# Mutating a nanobody against ThiS

Our target was the sulfur carrier protein ThiS from Paenibacillus.

Target sequence: MQQLTINGKFMDIPEEVHTVQHLLEWLQMSNRIVIVEHNEQIVMKTEHVDKRIQHGDKIEIVHFVGGG

Starting nanobody, numbered sequentially rather than by an antibody scheme: QVQLVESGGGLVQPGGSLRLSCAASGSIFSLNMHGWYRQAPGKQRELVAHITIKGTAYYADSVKGRFTISRDNAKNTVYLQMNSLKPEDTAVYYCNELDPELLLAPGTTPEEYLSWGQGTQVTVSS

This is the structural model for those sequences.
């Protein structure tokens, strides 16, 4: 069990969630157009699979509704 | 208002099996994520298993290979099959429902994006 801050909210998440891509899959956002910030730095979509997350990280996820 | 009702708990011998059920209402079940947590006396509530909208399952290391989470969208029910039970599995088991859209929305509170059931007691006698 690891804890993140996601959009300002503390969440306990499974230890198997190791990367930004894993987090988006866990949240069911992997097929959405999103902007992700990891500890106040933008993570480009091509980096999602490699950007590691760890206990105490701050994640911001902004997703777009409508136009896609 | 989301309501979650757990059932299937009870007293079982070590090595035995139980199947927990969690019936959900008041939400669109297939659009949300579900999980099972447990809390033993004097301990913090801990994740046992989680299942995504697409059916991907995650497990705590202590239960991998013994527990299986599943769900039935037609019955609005999530299940936890518990096999090879051990005394350390003794706890109150809670199901939950997580709305990922509300989690990500600005200004929402835990009471809005997380719903919890009342719990069902599982006791594994040594």
């Amino acid at each position: 069990m690891q804890q993140l801050t996601i959009n300002g909210k503390f969440m306990d998440i499974p230890e198997e969630v190791h990367t930004v891509q894993h987090l988006l899959e866990w949240l069911q956002m992997s097929n959405r157009i999103v902007i992700v910030e990891h500890n106040e730095q933008i993570v480009m979509k091509t980096e999602h699979v490699d950007k590691r997350i760890q206990h105490g990280d701050k994640i911001e996820i902004v997703h777009f509704v409508g136009g896609g | 208002q989301v309501q979650l009702v757990e059932s299937g708990g009870g007293l079982v011998q070590p090595g035995g099996s139980l199947r927990l059920s969690c019936a959900a209402s008041g939400s669109i079940f297939s659009l949300n994520m579900h999980g099972w947590y447990r809390q033993a006396p004097g301990k913090q509530r801990e994740l046992v298993a989680h299942i995504t909208i697409k059916g991907t399952a995650y497990y705590a290391d202590s239960v991998k290979g013994r527990f299986t989470i599943s769900r039935d969208n037609a019955k609005n029910t999530v299940y936890l099959q518990m096999n090879s039970l051990k005394p350390e599995d003794t706890a109150v088991y809670y199901c939950n429902e997580l709305d990922p859209e509300l989690l990500l929305a600005p200004g929402t509170t835990p009471e809005e994006y997380l719903s919890w059931g009342q719990g069902t007691q599982v006791t594994v006698s040594s």

Every structure and outcome here was computed, so treat them as plausible predictions that no experiment has checked.

## L98K and L104I

The predicted binding call for L98K and L104I, both in CDR3, was a gain. The starting nanobody had no reliable placement on ThiS, but this candidate settled into one. Its Lys98 lay against target Met11 and Trp26, while its Ile104 packed against target Asn7 and Met29 and made a backbone hydrogen bond to that asparagine. The pair shared the credit, and this became our template, the design to build on.

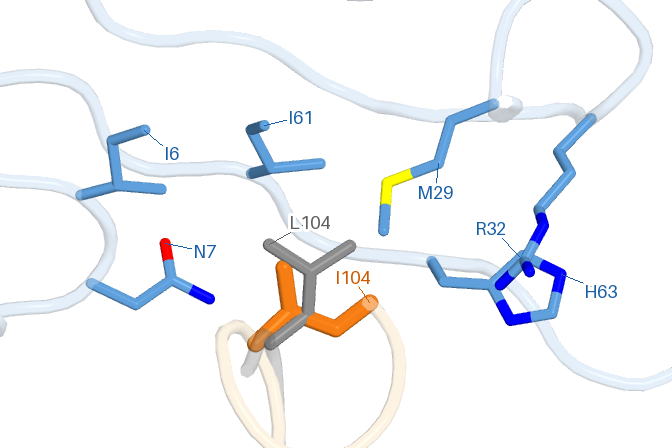
L104I near target Asn7, Met29 and Ile61, with the old side chain gray, the new one orange and target residues blue. The close-ups each come from a single predicted structure, whose polar contacts are dashed; the text goes by what most predictions agree on, which may be fewer bonds.

## I53Q and A57P

I53Q and A57P, placed in the template's CDR2, shifted predicted binding sharply for the worse. Binder Ile53 had rested against target Gln28, while binder Ala57 had no steady partner. The candidate lost its defined placement, perhaps because polar glutamine replaced that packing poorly, though the proline could also have contributed.

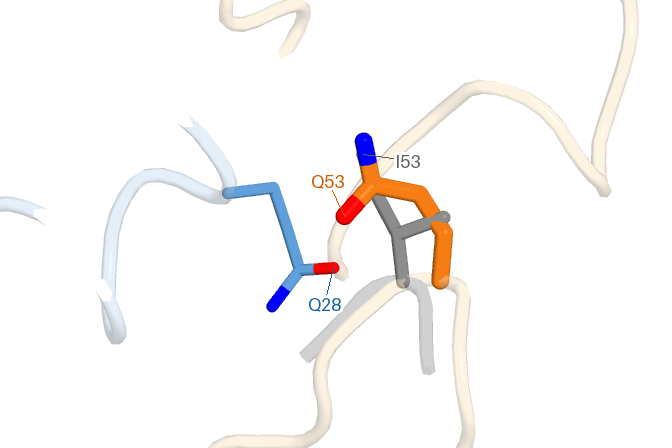
I53Q beside target Gln28.

## M33P, T52I and E101L

With M33P, T52I and E101L, modelled engagement of the target waned severely. Look at what these positions had been doing. Binder Met33 had covered target Trp26 and Leu27, binder Thr52 had hydrogen-bonded to target Gln28, and binder Glu101 had formed a salt bridge with target Arg32. With all three loops altered, no convincing complex remained, and we couldn't blame any single mutation.

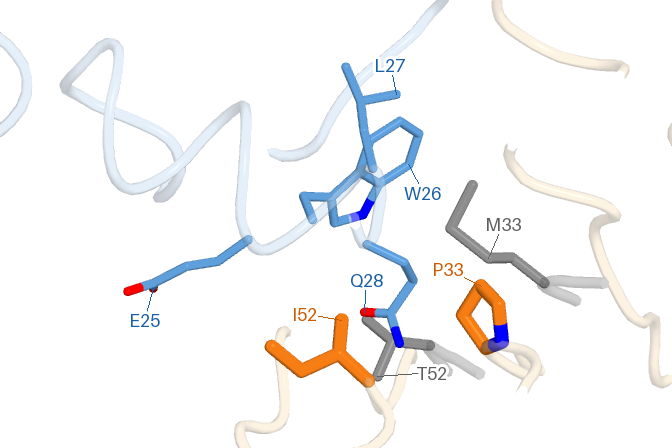
T52I and M33P near target Trp26, Leu27 and Gln28.

## M33P, Y58W and K98L

The set M33P, Y58W and K98L outperformed the template in predicted binding and replaced it. Binder Pro33 now met target Gln28. Binder Trp58 gave up the tyrosine's hydrogen bond to target His22 and lay against target Val17, Glu25 and Trp26. The restored binder Leu98 kept target Met11 and Trp26, plausibly suiting those nonpolar neighbours better than lysine. Hydrogen bonds also appeared from binder Leu31's backbone to target Gln28, and from binder His50 to target Trp26's backbone.

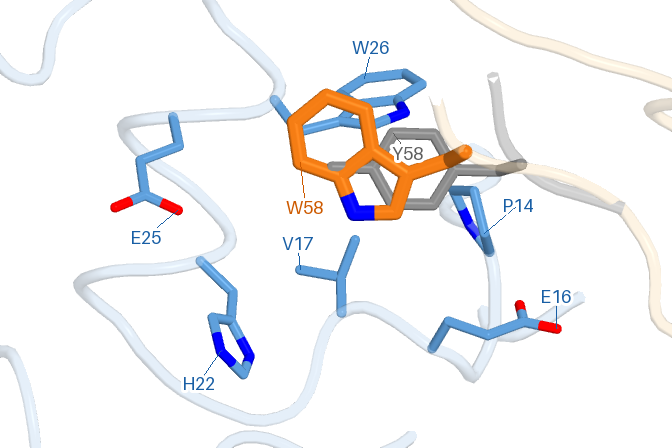
Y58W among target Pro14, Val17, His22, Glu25 and Trp26.

## Y113L

For Y113L, the computed binding call was a heavy loss. Binder Tyr113, in CDR3, had leaned on target Lys9 and Met11, and with leucine the nanobody no longer docked reliably. Those long, flexible side chains may need a broad ring to lie against.

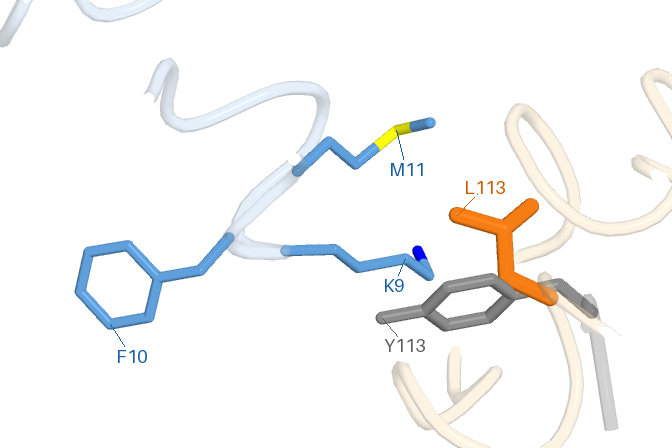
Y113L beside target Lys9, Phe10 and Met11.

## T52I

T52I, introduced alone into the template, shifted predicted binding favorably and was carried forward. The binder's threonine was by now only packing against target Gln28, without its earlier hydrogen bond. Isoleucine kept that contact, probably offering more nonpolar surface with a similar branched shape.

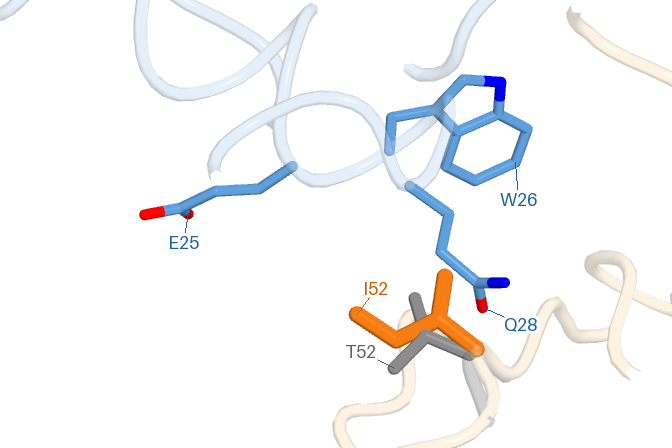
T52I near target Glu25, Trp26 and Gln28.

## E101L

Modelled engagement by the E101L candidate persisted about unchanged, so the template kept its glutamate. Binder Leu101 exchanged the salt bridge with target Arg32 for packing against target Arg32 and His63. Apparently, that was an even trade.

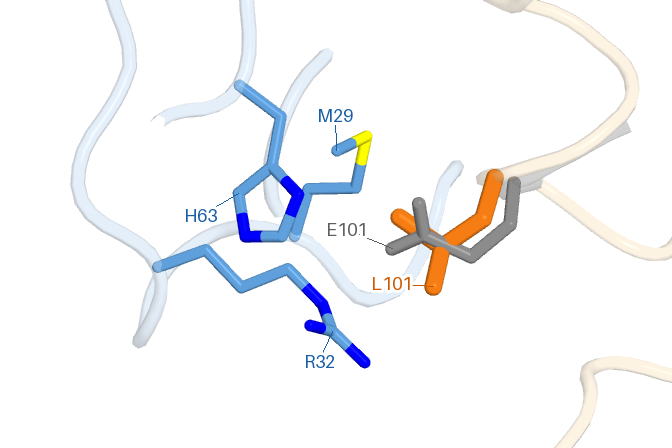
E101L near target Met29, Arg32 and His63.

## K54E, A57P, E101L and Y113F

Set against the template, K54E, A57P, E101L and Y113F came out ahead in predicted binding, and all were kept. In CDR2, previously uninvolved position 54 now just grazed target Asn31, and position 57 still had no steady partner. In CDR3, Leu101 again met target Arg32 and His63, while Phe113 reached target Met11 as well as Lys9.

Elsewhere, binder Pro33 and Leu103 picked up target Leu27, binder Trp58 swapped target Glu25 for Pro14, and binder Lys64 lost a salt bridge to target Glu16. Better nonpolar packing may explain the gain, but we couldn't assign it to one mutation.

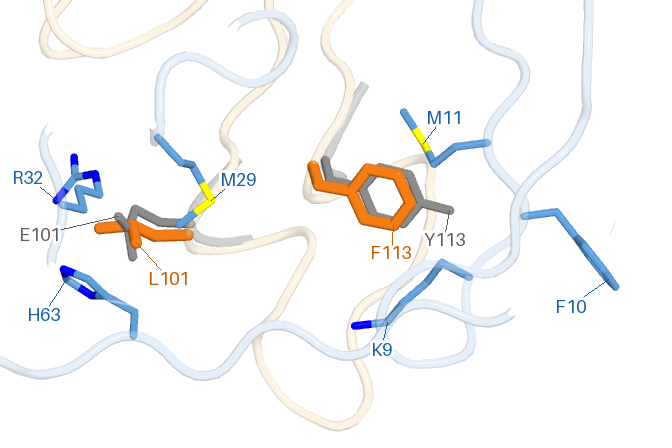
E101L and Y113F with target Lys9, Met11, Arg32 and His63.

## N32S

The binding call for N32S was a large predicted loss. Binder Asn32 had only brushed target Gln28, yet the serine candidate found no dependable placement. So slight a contact didn't explain the result; perhaps the asparagine helped shape CDR1.

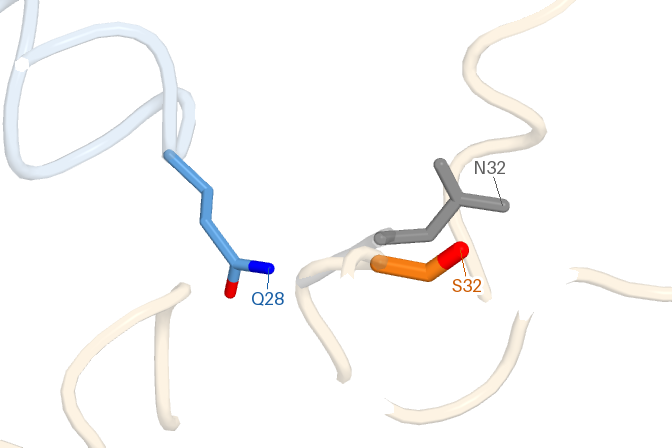
N32S near target Gln28, with the candidate laid onto the template's pose.

## L31V, N32G and T108I

Putting L31V, N32G and T108I into the template moved expected binding steeply downward. Binder Leu31's backbone had hydrogen-bonded to target Gln28, and binder Thr108 had hydrogen-bonded to target Lys9. Now no clear complex emerged. Isoleucine lacks threonine's hydroxyl, and glycine might have loosened CDR1, but these effects weren't separated.

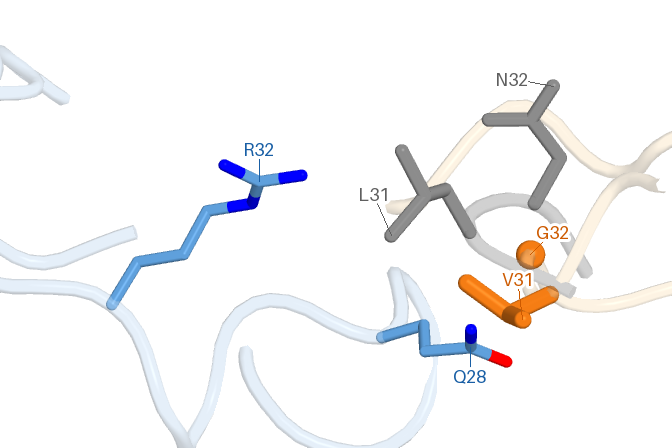
L31V and N32G near target Gln28 and Arg32, overlaid on the template's pose.

## I53L, I104R and G107R

Predicted engagement by the I53L, I104R and G107R candidate fell drastically, and its placement became uncertain. Binder Ile53 had packed against target Gln28, binder Ile104 against target Asn7 and Ile61, and binder Gly107 had skimmed target Lys9. Long, positive arginines near that lysine could have brought both crowding and repulsion.

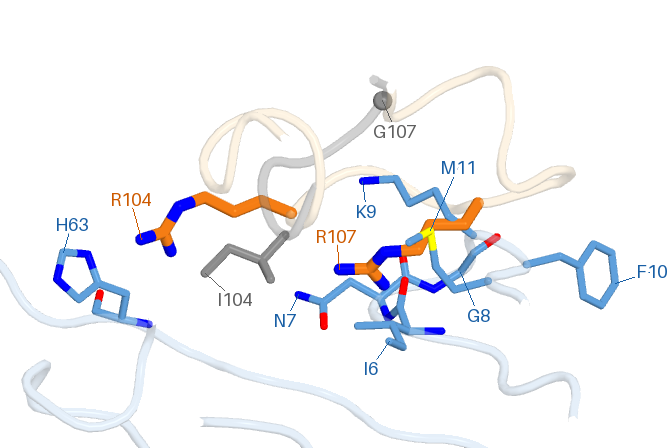
I104R and G107R near target Asn7, Gly8 and Lys9, overlaid on the template's pose.

## I104L

The reversion I104L underperformed the template in computed binding. Binder Leu104 kept the backbone hydrogen bond to target Asn7 and the packing against Asn7 and Ile61, even adding target Met29. However, binder Leu98 lost target Met11. Isoleucine's branching may have seated the whole loop better, so it stayed.

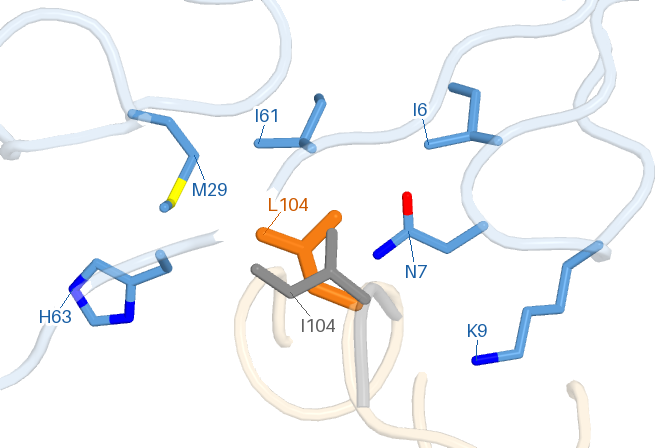
I104L among target Asn7, Met29 and Ile61.

## S30G, L98R, L101F and I104K

For S30G, L98R, L101F and I104K, the modelled binding call was a major loss, with no trustworthy docking. Binder Ser30 had made a backbone hydrogen bond to target Gln28. Binder Leu98, Leu101 and Ile104 had covered a target surface including Met11, His63 and Ile61. Adding charges there was a likely cost, although lysine at binder position 98 had been tolerated earlier.

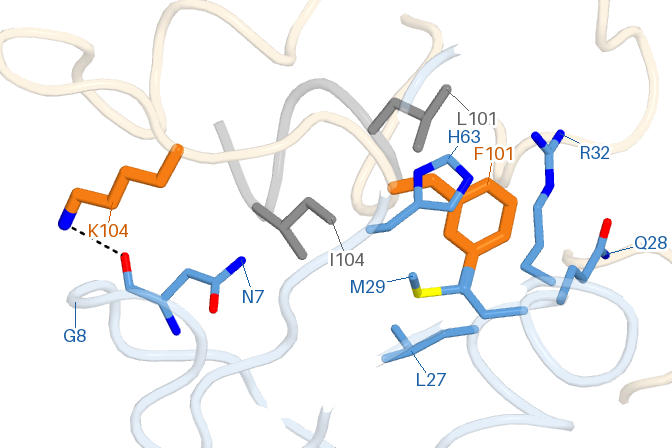
L101F and I104K near target Asn7, Met29, Arg32 and His63.

## I52Y

I52Y, placed in the template, shifted predicted binding very unfavorably. The tyrosine still touched target Gln28, but binder Pro33 and Leu103 both lost target Leu27. The larger ring may have pushed neighbouring loops out of position.

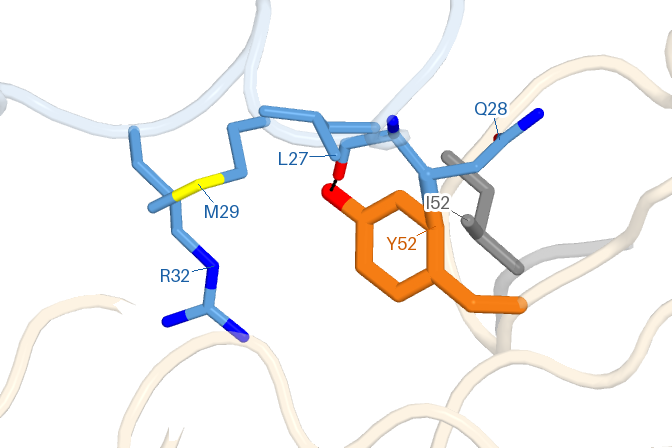
I52Y near target Leu27 and Gln28, with the template laid onto the candidate's pose.

## L103I

Expected engagement by the L103I candidate weakened greatly. Binder Leu103 had nestled among target Ile6, Lys9, Met11 and Leu27. Isoleucine preserved the backbone hydrogen bond to target Lys9 but lost the packing against Lys9 and Leu27. Notice that these side chains are isomers, so shape was probably decisive.

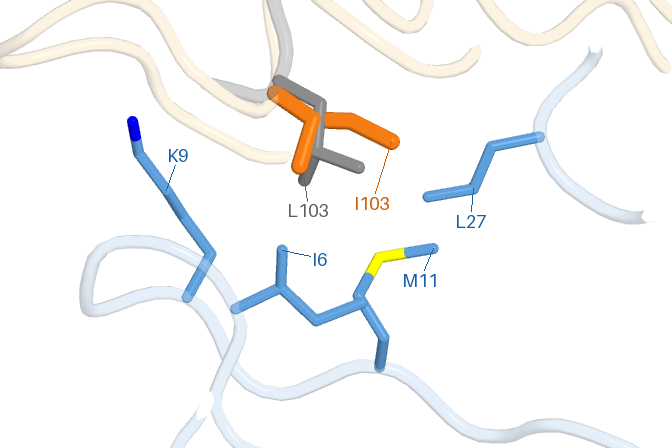
L103I among target Ile6, Lys9, Met11 and Leu27.

## W58K

W58K stood far below the template in predicted binding. Binder Trp58 had covered target Pro14 and Trp26, whereas lysine lay against target Glu16. Target Trp26 gained other neighbours but lost its packing with binder Leu47 and its hydrogen bond from binder His50. An opposite charge nearby seemingly couldn't replace the aromatic surface.

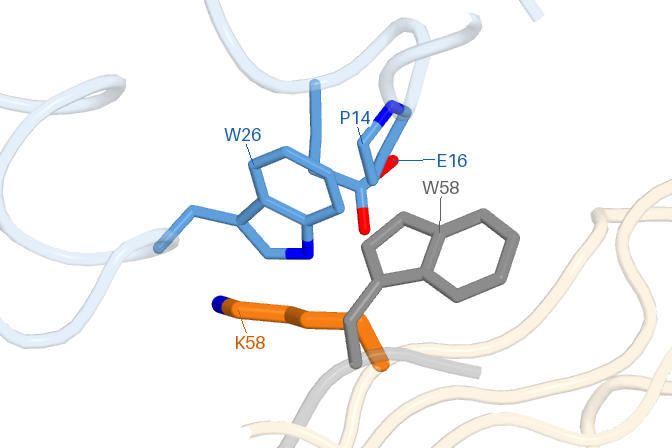
W58K near target Pro14, Glu16 and Trp26.

## T108W

The computed binding call for T108W was a steep loss. Binder Thr108 had hydrogen-bonded to target Lys9, and tryptophan made only glancing contact with it. A small polar side chain appeared to suit that spot better.

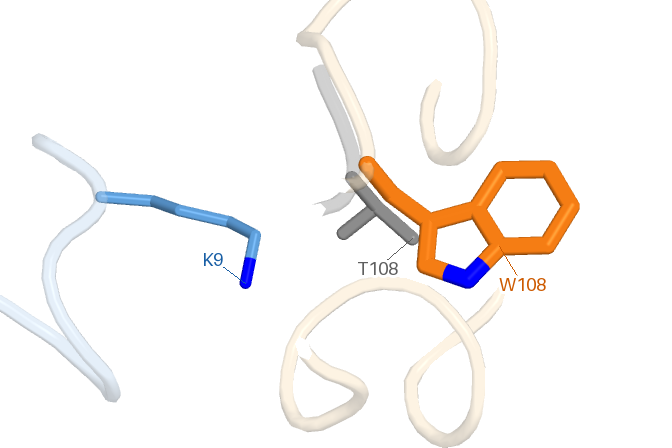
T108W beside target Lys9.

## M33P, T52I, K54E, A57P, Y58W, E101L, L104I and Y113F together

So the best design was the template formed when K54E, A57P, E101L and Y113F went in. It was predicted to bind far better than the starting nanobody, with a confidently modelled interface.

Final sequence: QVQLVESGGGLVQPGGSLRLSCAASGSIFSLNPHGWYRQAPGKQRELVAHIIIEGTPWYADSVKGRFTISRDNAKNTVYLQMNSLKPEDTAVYYCNELDPLLLIAPGTTPEEFLSWGQGTQVTVSS

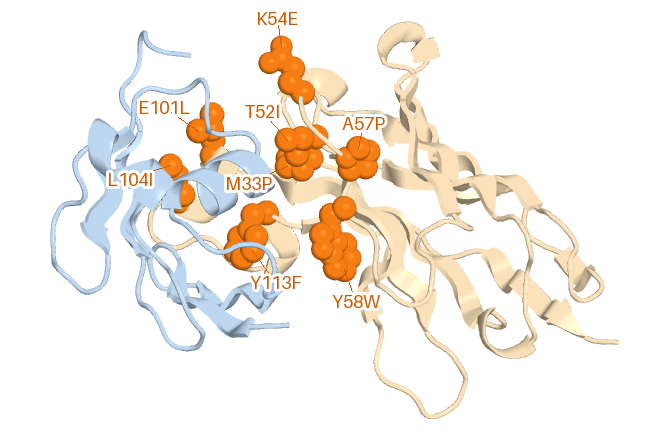
The whole final complex, with ThiS pale blue, the nanobody pale orange and side chains that differ from the start as orange spheres.

What did ThiS want from a binder? In CDR3, the predictions favored precisely shaped nonpolar side chains: Leu103 against target Ile6, Met11 and Leu27, and Ile104 against target Asn7 and Ile61. Backbone hydrogen bonds tied binder residues 103 to 105 to target Asn7 and Lys9. That lysine was also best served by a small hydrogen-bonding partner at binder position 108 and an aromatic ring at 113.

In CDR2, they favored Trp58 against target Pro14 and Trp26, supported by binder Leu47 and His50. Binder Ile52, Ile53 and the CDR1 backbone gathered around target Gln28, and binder Asn32 was best left alone.

The predictions argued against bulky rings at binder positions 52 and 108, lysine at 58, swapping the isomers at 103 or 104, and, less certainly, positive charge at 104. And remember that context mattered: M33P, T52I and E101L fared badly together in an early template, yet all three belonged to the design with the best predicted binding.